# Reading a nanobody interface against a DUF4115 protein

The target was a DUF4115 domain-containing protein from Sphingobacteriaceae, possibly a single domain of it, and the binder was a nanobody. All structures and binding effects described here were predicted by computer, not measured in a laboratory.

Target sequence: MPGFVYLPGEKTQMGLPLRITYNDTDLVYQVNTSPINKTTSELEILLNGETITLQKDERSVWIQQGNGPLIDPELAQALGRSVSLRFRM

Starting nanobody: EVQLVESGGGLVQAGGSLRLSCAASGFTFSSSAMGWYRQAPGKQRVVVASISSSGVTIYANSVKGRFTISRDNAKNTVYLQMNSLKPEDTAVYYCARATIILGKIISSWGQGTQVTVSS

Predicted structure:
Amino acid sequence: MPGFVYLPGEKTQMGLPLRITYNDTDLVYQVNTSPINKTTSELEILLNGETITLQKDERSVWIQQGNGPLIDPELAQALGRSVSLRFRM
Amino acid sequence: EVQLVESGGGLVQAGGSLRLSCAASGFTFSSSAMGWYRQAPGKQRVVVASISSSGVTIYANSVKGRFTISRDNAKNTVYLQMNSLKPEDTAVYYCARATIILGKIISSWGQGTQVTVSS
Repeated sequence: MPGFVYLPGEKTQMGLPLRITYNDTDLVYQVNTSPINKTTSELEILLNGETITLQKDERSVWIQQGNGPLIDPELAQALGRSVSLRFRM
Repeated sequence: EVQLVESGGGLVQAGGSLRLSCAASGFTFSSSAMGWYRQAPGKQRVVVASISSSGVTIYANSVKGRFTISRDNAKNTVYLQMNSLKPEDTAVYYCARATIILGKIISSWGQGTQVTVSS
């Protein structure tokens, strides 16, 4: 796993891998945001070694923000929805 | 070899408009998401607008209602129409493409085009 180094008590607490199917492709991601609840409007997602920041706008659309690599807007929304369902946002 | 070539930048007074173009080659343009980033002096490069292969668009809050991203798949070109420009829009603007290969995000960038908005 890129960027992962086992150090007792420090780096073993990354979020568990989650899966999403997008355009017939299975993608594995982790959510680095904590805590996640009904008021959460920003997510930091680790997707294949890259950090992606998503912000929920006033219409509940998930919009990529920040300097991470560009992802498809439809993937951004799919990720936001997947997290929302899994964490009962 | 992926190539993204931005054009259309320049000097414009506040309230004015510019249209940026990005000519793309070396990949299947019609199946790729495209976007625009900008980097203001002393700041990080940040996403401004993006458009999916199917035409779904997303904008940063700072540009909603003023900027419009569009694409022409026949010309392998993505555009950014910038209206009601403000001095804070001054930045180098970069065209970007997104793809996912084997679950990995691969992102490519152009060399950028300067936009300067004078007050």

Residues are numbered sequentially along each chain, without an antibody numbering scheme.

The starting design lay along the target's Q65–D72 loop and the helix after it. Its framework held the loop through hydrogen bonds from Y37 and the backbone of V47. CDR2 met target P73 and E74 in the helix, while CDR3 reached target L27, L47, N48 and P69–I71. Each variant was built on the current lead, initially this design, and compared with it.

## The center of the interface and CDR3

S50M, in CDR2, was predicted to bind far more weakly. The serine had rested against target P73, and with methionine the nanobody could not be placed reliably. The longer side chain probably lacked room.

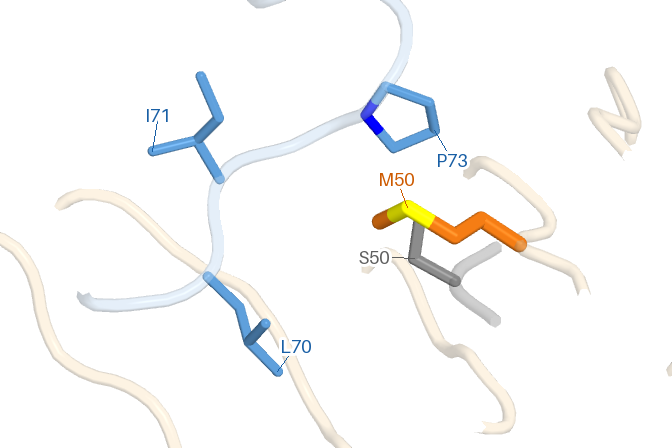
S50M beside target L70, I71 and P73, with the old side chain gray, the new one orange and target residues blue. The close-ups each come from a single predicted structure, whose polar contacts are dashed; the discussion ignores those that don't recur across predictions.

M34W, in CDR1, came out about level in the prediction and was not kept. Both side chains only grazed target L70. Elsewhere, new contacts with target D72 and Q77 may have offset those lost at target G66.

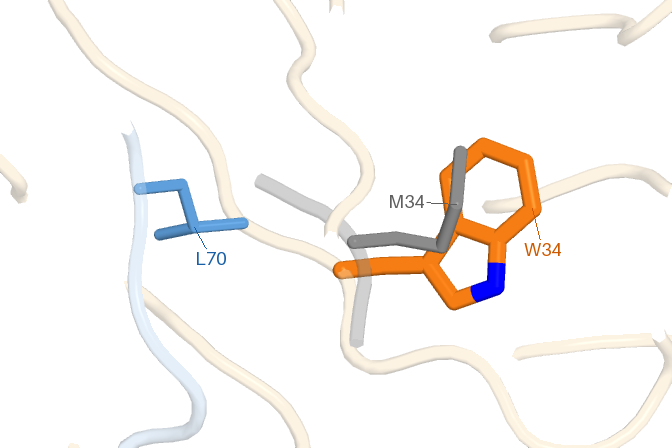
M34W with target L70.

G103H, in CDR3, was predicted to be harmless but no improvement, so the lead stayed. Glycine's backbone hydrogen bond to target N48 gave way to a marginal contact, suggesting that this bond mattered little.

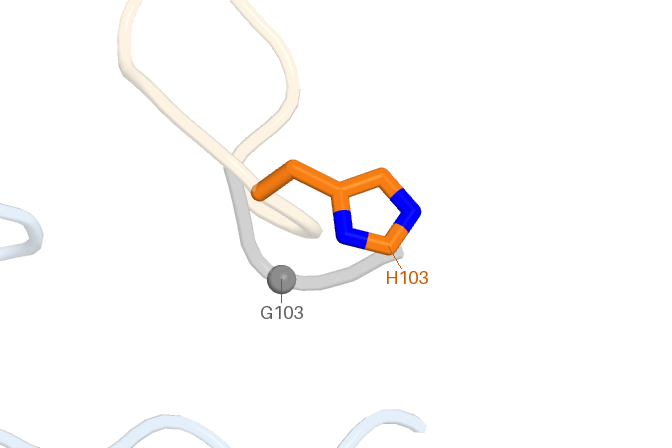
G103H, with the old binder laid onto the new pose and no target residue near enough to draw.

A33S+M34F+A98P brought a large predicted loss. Binder A33 had touched target D72, A98 had met target L70 and I71, and M34 had made little contact. No dependable complex emerged. Proline may have distorted CDR3, but no swap was isolated.

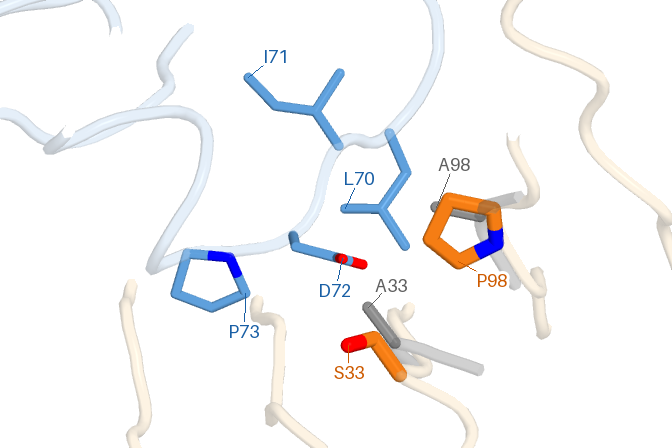
A98P and A33S with target L70, I71, D72 and P73.

With S107I, the nanobody was expected to be a much weaker binder. This CDR3 serine had leaned on target P69, and the variant's placement was uncertain. Isoleucine branches next to the backbone, a shape that may fit poorly against this loop.

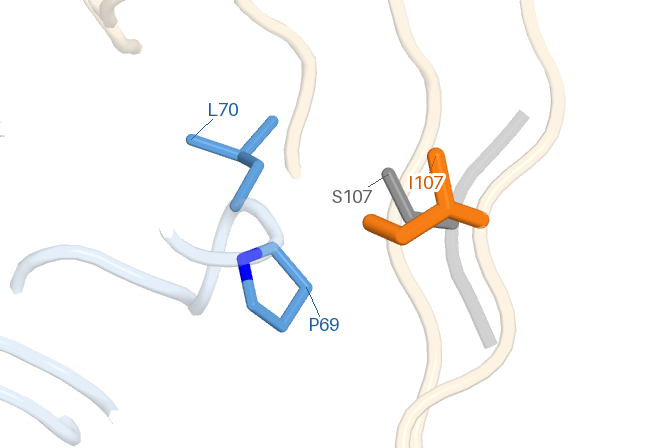
S107I beside target P69 and L70.

G35N, in CDR1, fell far behind in the prediction. Glycine had just brushed target L70, and asparagine left no trustworthy arrangement. The absence of a side chain may have been what made space for that leucine.

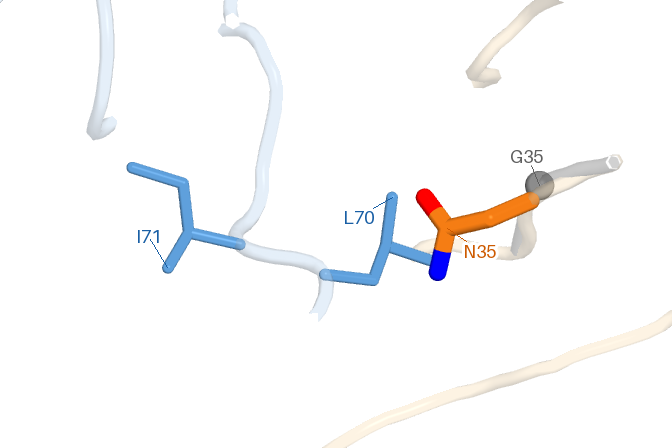
G35N near target L70 and I71, with the variant laid onto the earlier design's pose.

## CDR2 and the target helix

S52R was predicted to be very harmful. Serine had sat against target P73 and E74, hydrogen-bonding to the glutamate. Arginine could in principle pair with that acid, yet no reliable fit was found, suggesting that size outweighed charge.

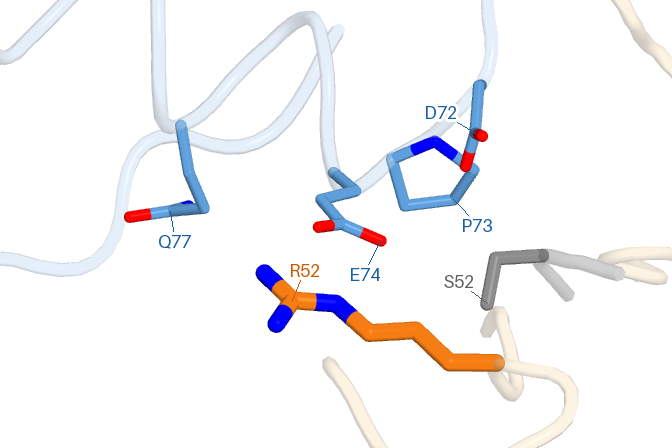
S52R with target D72, P73, E74 and Q77.

S52F also gave a large predicted loss. Its ring could not supply serine's hydrogen bond to target E74, and the complex was again unresolved. Bulk was the likely common problem.

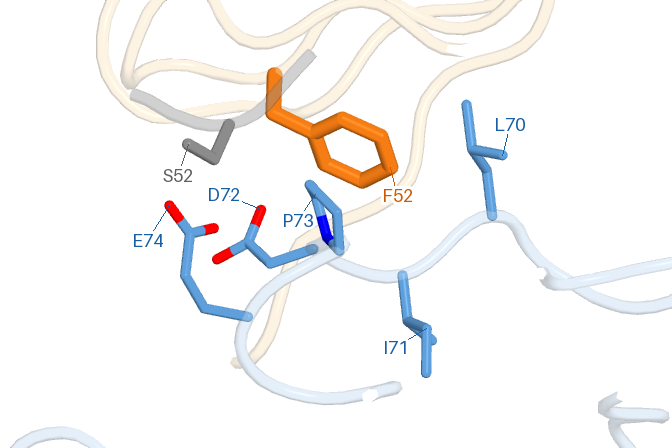
S52F beside the target stretch from L70 to E74.

V56D was predicted to bind more weakly. Valine had lain against target E74, whereas aspartate put a second negative charge beside it, presumably causing repulsion.

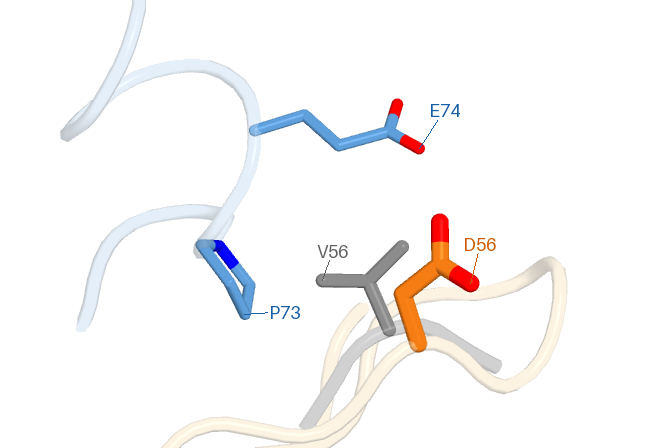
V56D with target P73 and E74.

## CDR3 and its partners around the target loop

V56S+K104S+S107Q came out far behind in the prediction. The original residues had contacted target E74, N48 and P69, respectively. With all these sites altered and no credible placement, the cause could not be assigned.

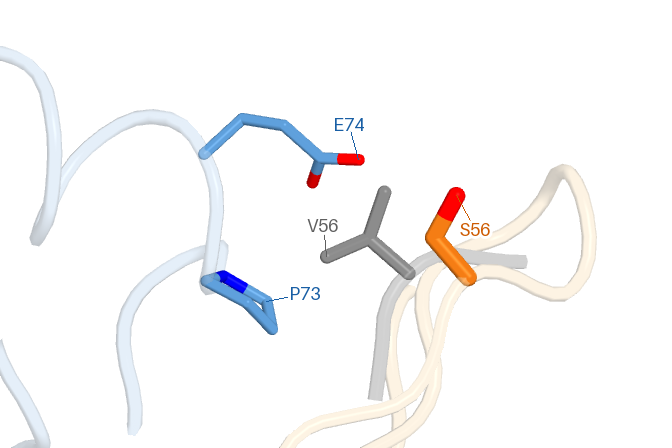
V56S with target P73 and E74.

R97Q+G103Q+S107M was predicted to bind more tightly and became the current lead. Binder Q103 retained the backbone bond to target N48, added a hydrogen bond to the backbone of target D26 and rested on target L27. Methionine extended position 107's reach from target P69 to L70, while position 97 stayed marginal.

Elsewhere, binder Y59 and N61 gained hydrogen bonds to target Q65 and Q55, although S52 lost its bond to target E74 and A98 left target I71. Broader CDR3 contact plausibly helped, but the credit belonged to the combination.

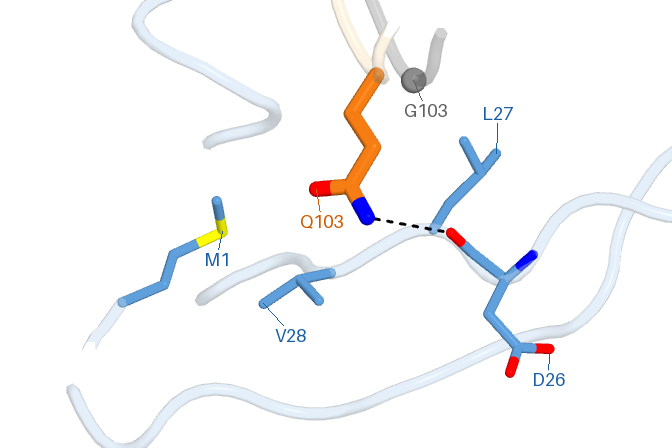
G103Q with target M1, D26, L27 and V28.

A33W+S52Y+M107Y was expected to be a far weaker binder. Aromatic rings replaced side chains that had fitted against target D72, P73–E74 and P69–L70, and the binding geometry became uncertain. Crowding seemed likely, though it could not be traced to one ring.

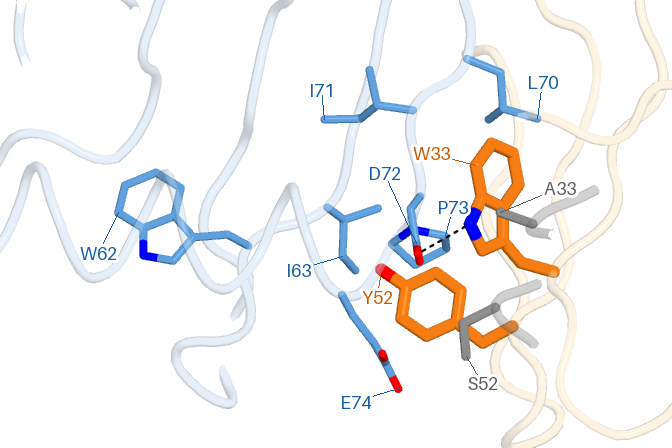
A33W and S52Y with target W62, I63 and L70 through E74.

For I51N, in CDR2, the predicted loss was large. Neither residue made much contact with target P73, but binder S52 lost contact with target E74, and binder K64 lost its salt bridge to target D57. This isoleucine usually faces a nanobody's core, so the swap may have disturbed the support beneath CDR2.

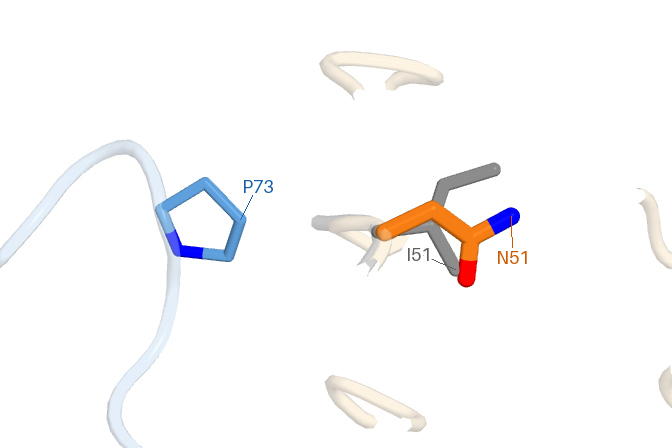
I51N near target P73.

M107N came out ahead in the prediction and was carried forward. Asparagine preserved the contacts with target P69 and L70 and added a hydrogen bond to the L70 backbone. Binder V47 and S50 also met that leucine, and S52 regained its bond to target E74, while bonds to target G68 and Q65 disappeared. A short amide seemed well suited to the loop's exposed backbone.

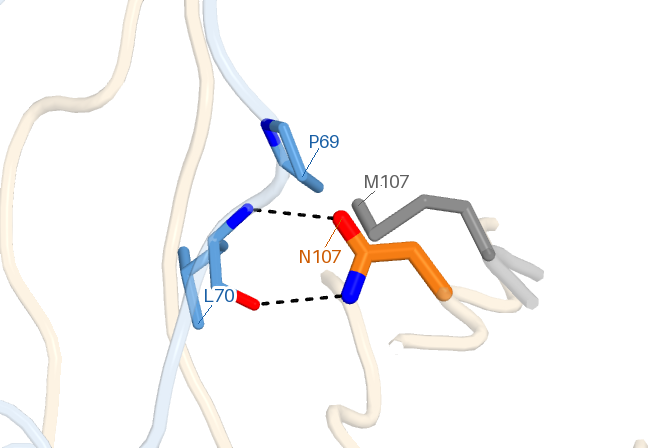
M107N beside target P69 and L70.

## Along the strands of CDR2

I51L was predicted to bind much more weakly. Like isoleucine, leucine scarcely reached target P73. Binder Y37 gained contact with target P69, but V47 and N61 lost contacts with target Q64 and Q65. These shifts hardly explained so large an effect; together with I51N, the result suggested a need for isoleucine's particular shape.

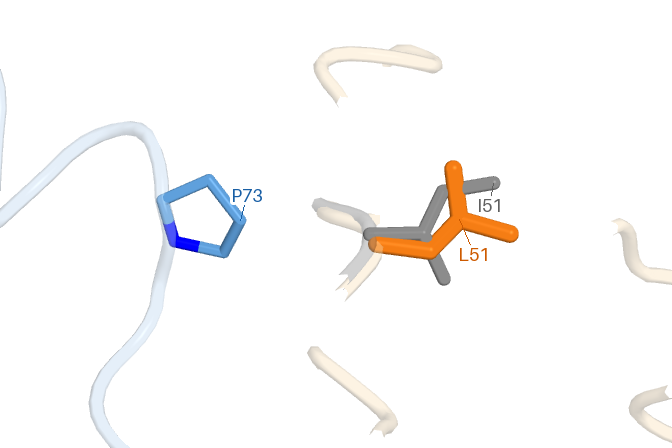
I51L near target P73.

S50Y produced a steep predicted loss. In the current lead, serine nestled against target L70 and P73, and tyrosine left the complex poorly defined. As with methionine, the space appeared too small.

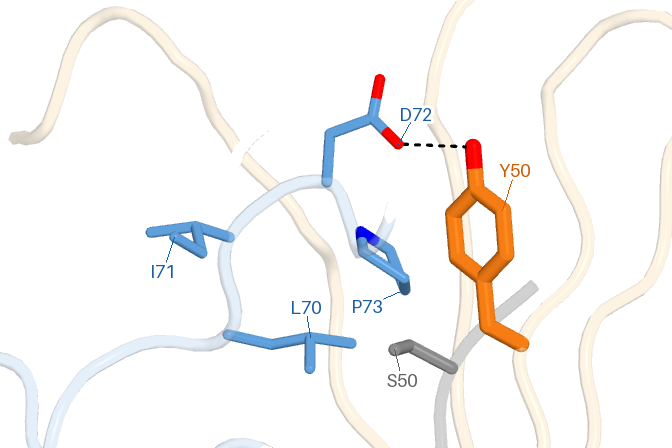
S50Y with target L70, I71, D72 and P73.

I58G was predicted to be helpful and joined the lead. Removing the side chain gave up most of the contact with target I63 and P73, and binder V47, S50 and V56 also shed contacts. In exchange, the binder's Y59 backbone and N61 gained hydrogen bonds to target Q65, and Y37 recovered its bond to the backbone of target G68. Glycine may have let the neighboring backbone settle against the target loop.

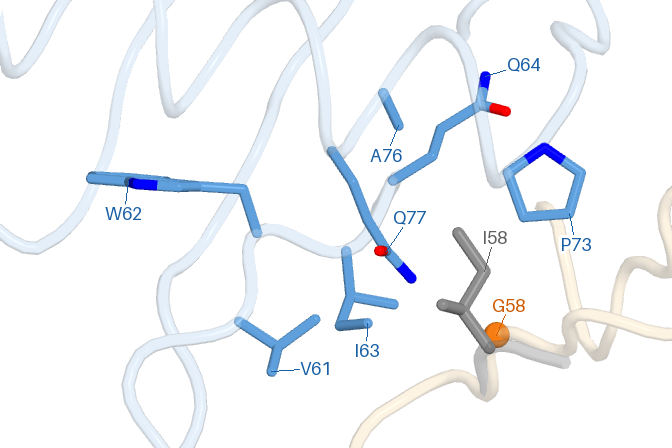
I58G with target residues including I63, Q64, P73 and Q77.

G58V came out behind in the prediction. Valine restored contact with target I63 and P73, but the backbone bonds from binder Y59 and N61 to target Q65 were lost, as was the salt bridge to target D57. Those polar links apparently mattered more than the hydrophobic contact.

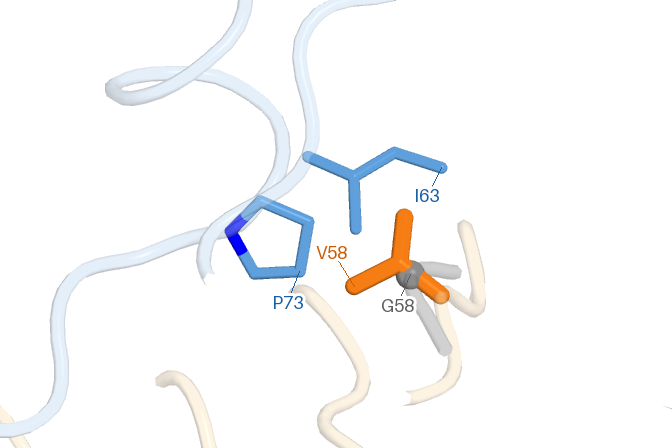
G58V with target I63 and P73.

S52R, now made on the current lead, was again predicted to bind far more weakly. It removed the serine that hydrogen-bonded to target E74 and yielded no convincing complex. The intervening swaps had apparently opened no room here.

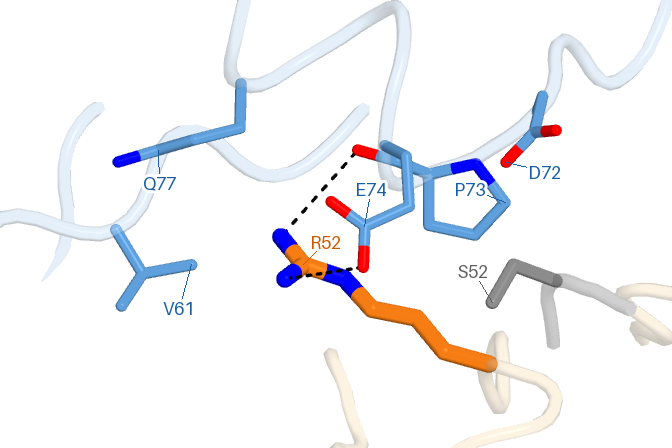
S52R with target V61, D72, P73, E74 and Q77.

## The whole interface

The best design carried I58G+R97Q+G103Q+S107N and was predicted to bind far more tightly than the start, with a confidently modelled interface.

Final nanobody: EVQLVESGGGLVQAGGSLRLSCAASGFTFSSSAMGWYRQAPGKQRVVVASISSSGVTGYANSVKGRFTISRDNAKNTVYLQMNSLKPEDTAVYYCAQATIILQKIINSWGQGTQVTVSS

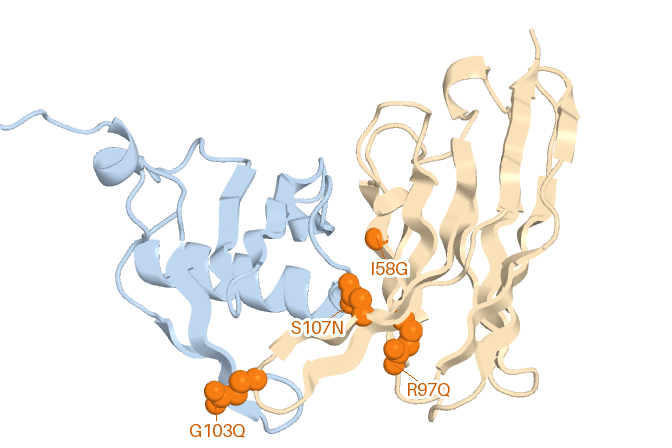
The final complex, with the target pale blue, the binder pale orange and side chains that differ from the start as orange spheres.

The predictions favored a binder that followed the target's Q65–D72 loop closely and hydrogen-bonded along it. Binder Y37, Q44, N61, N107 and the backbones of V47 and Y59 supplied those bonds, while A96 and A98 lay against target L70. On either side, binder S52 and S54 bonded to target E74, and K64 paired with target D57 and E58. In CDR3, I100, Q103 and I105 met target Y22, T25 and L47.

Among the residues tried, the predictions preferred small serines at binder positions 50 and 52, glycine at 35 and 58, isoleucine at 51 and asparagine at 107. The glutamines at 97 and 103 were supported only as part of a combination. The predictions argued against bulk facing target L70–E74, a negative charge beside target E74, and side chains that branch next to the backbone at binder positions 58 and 107.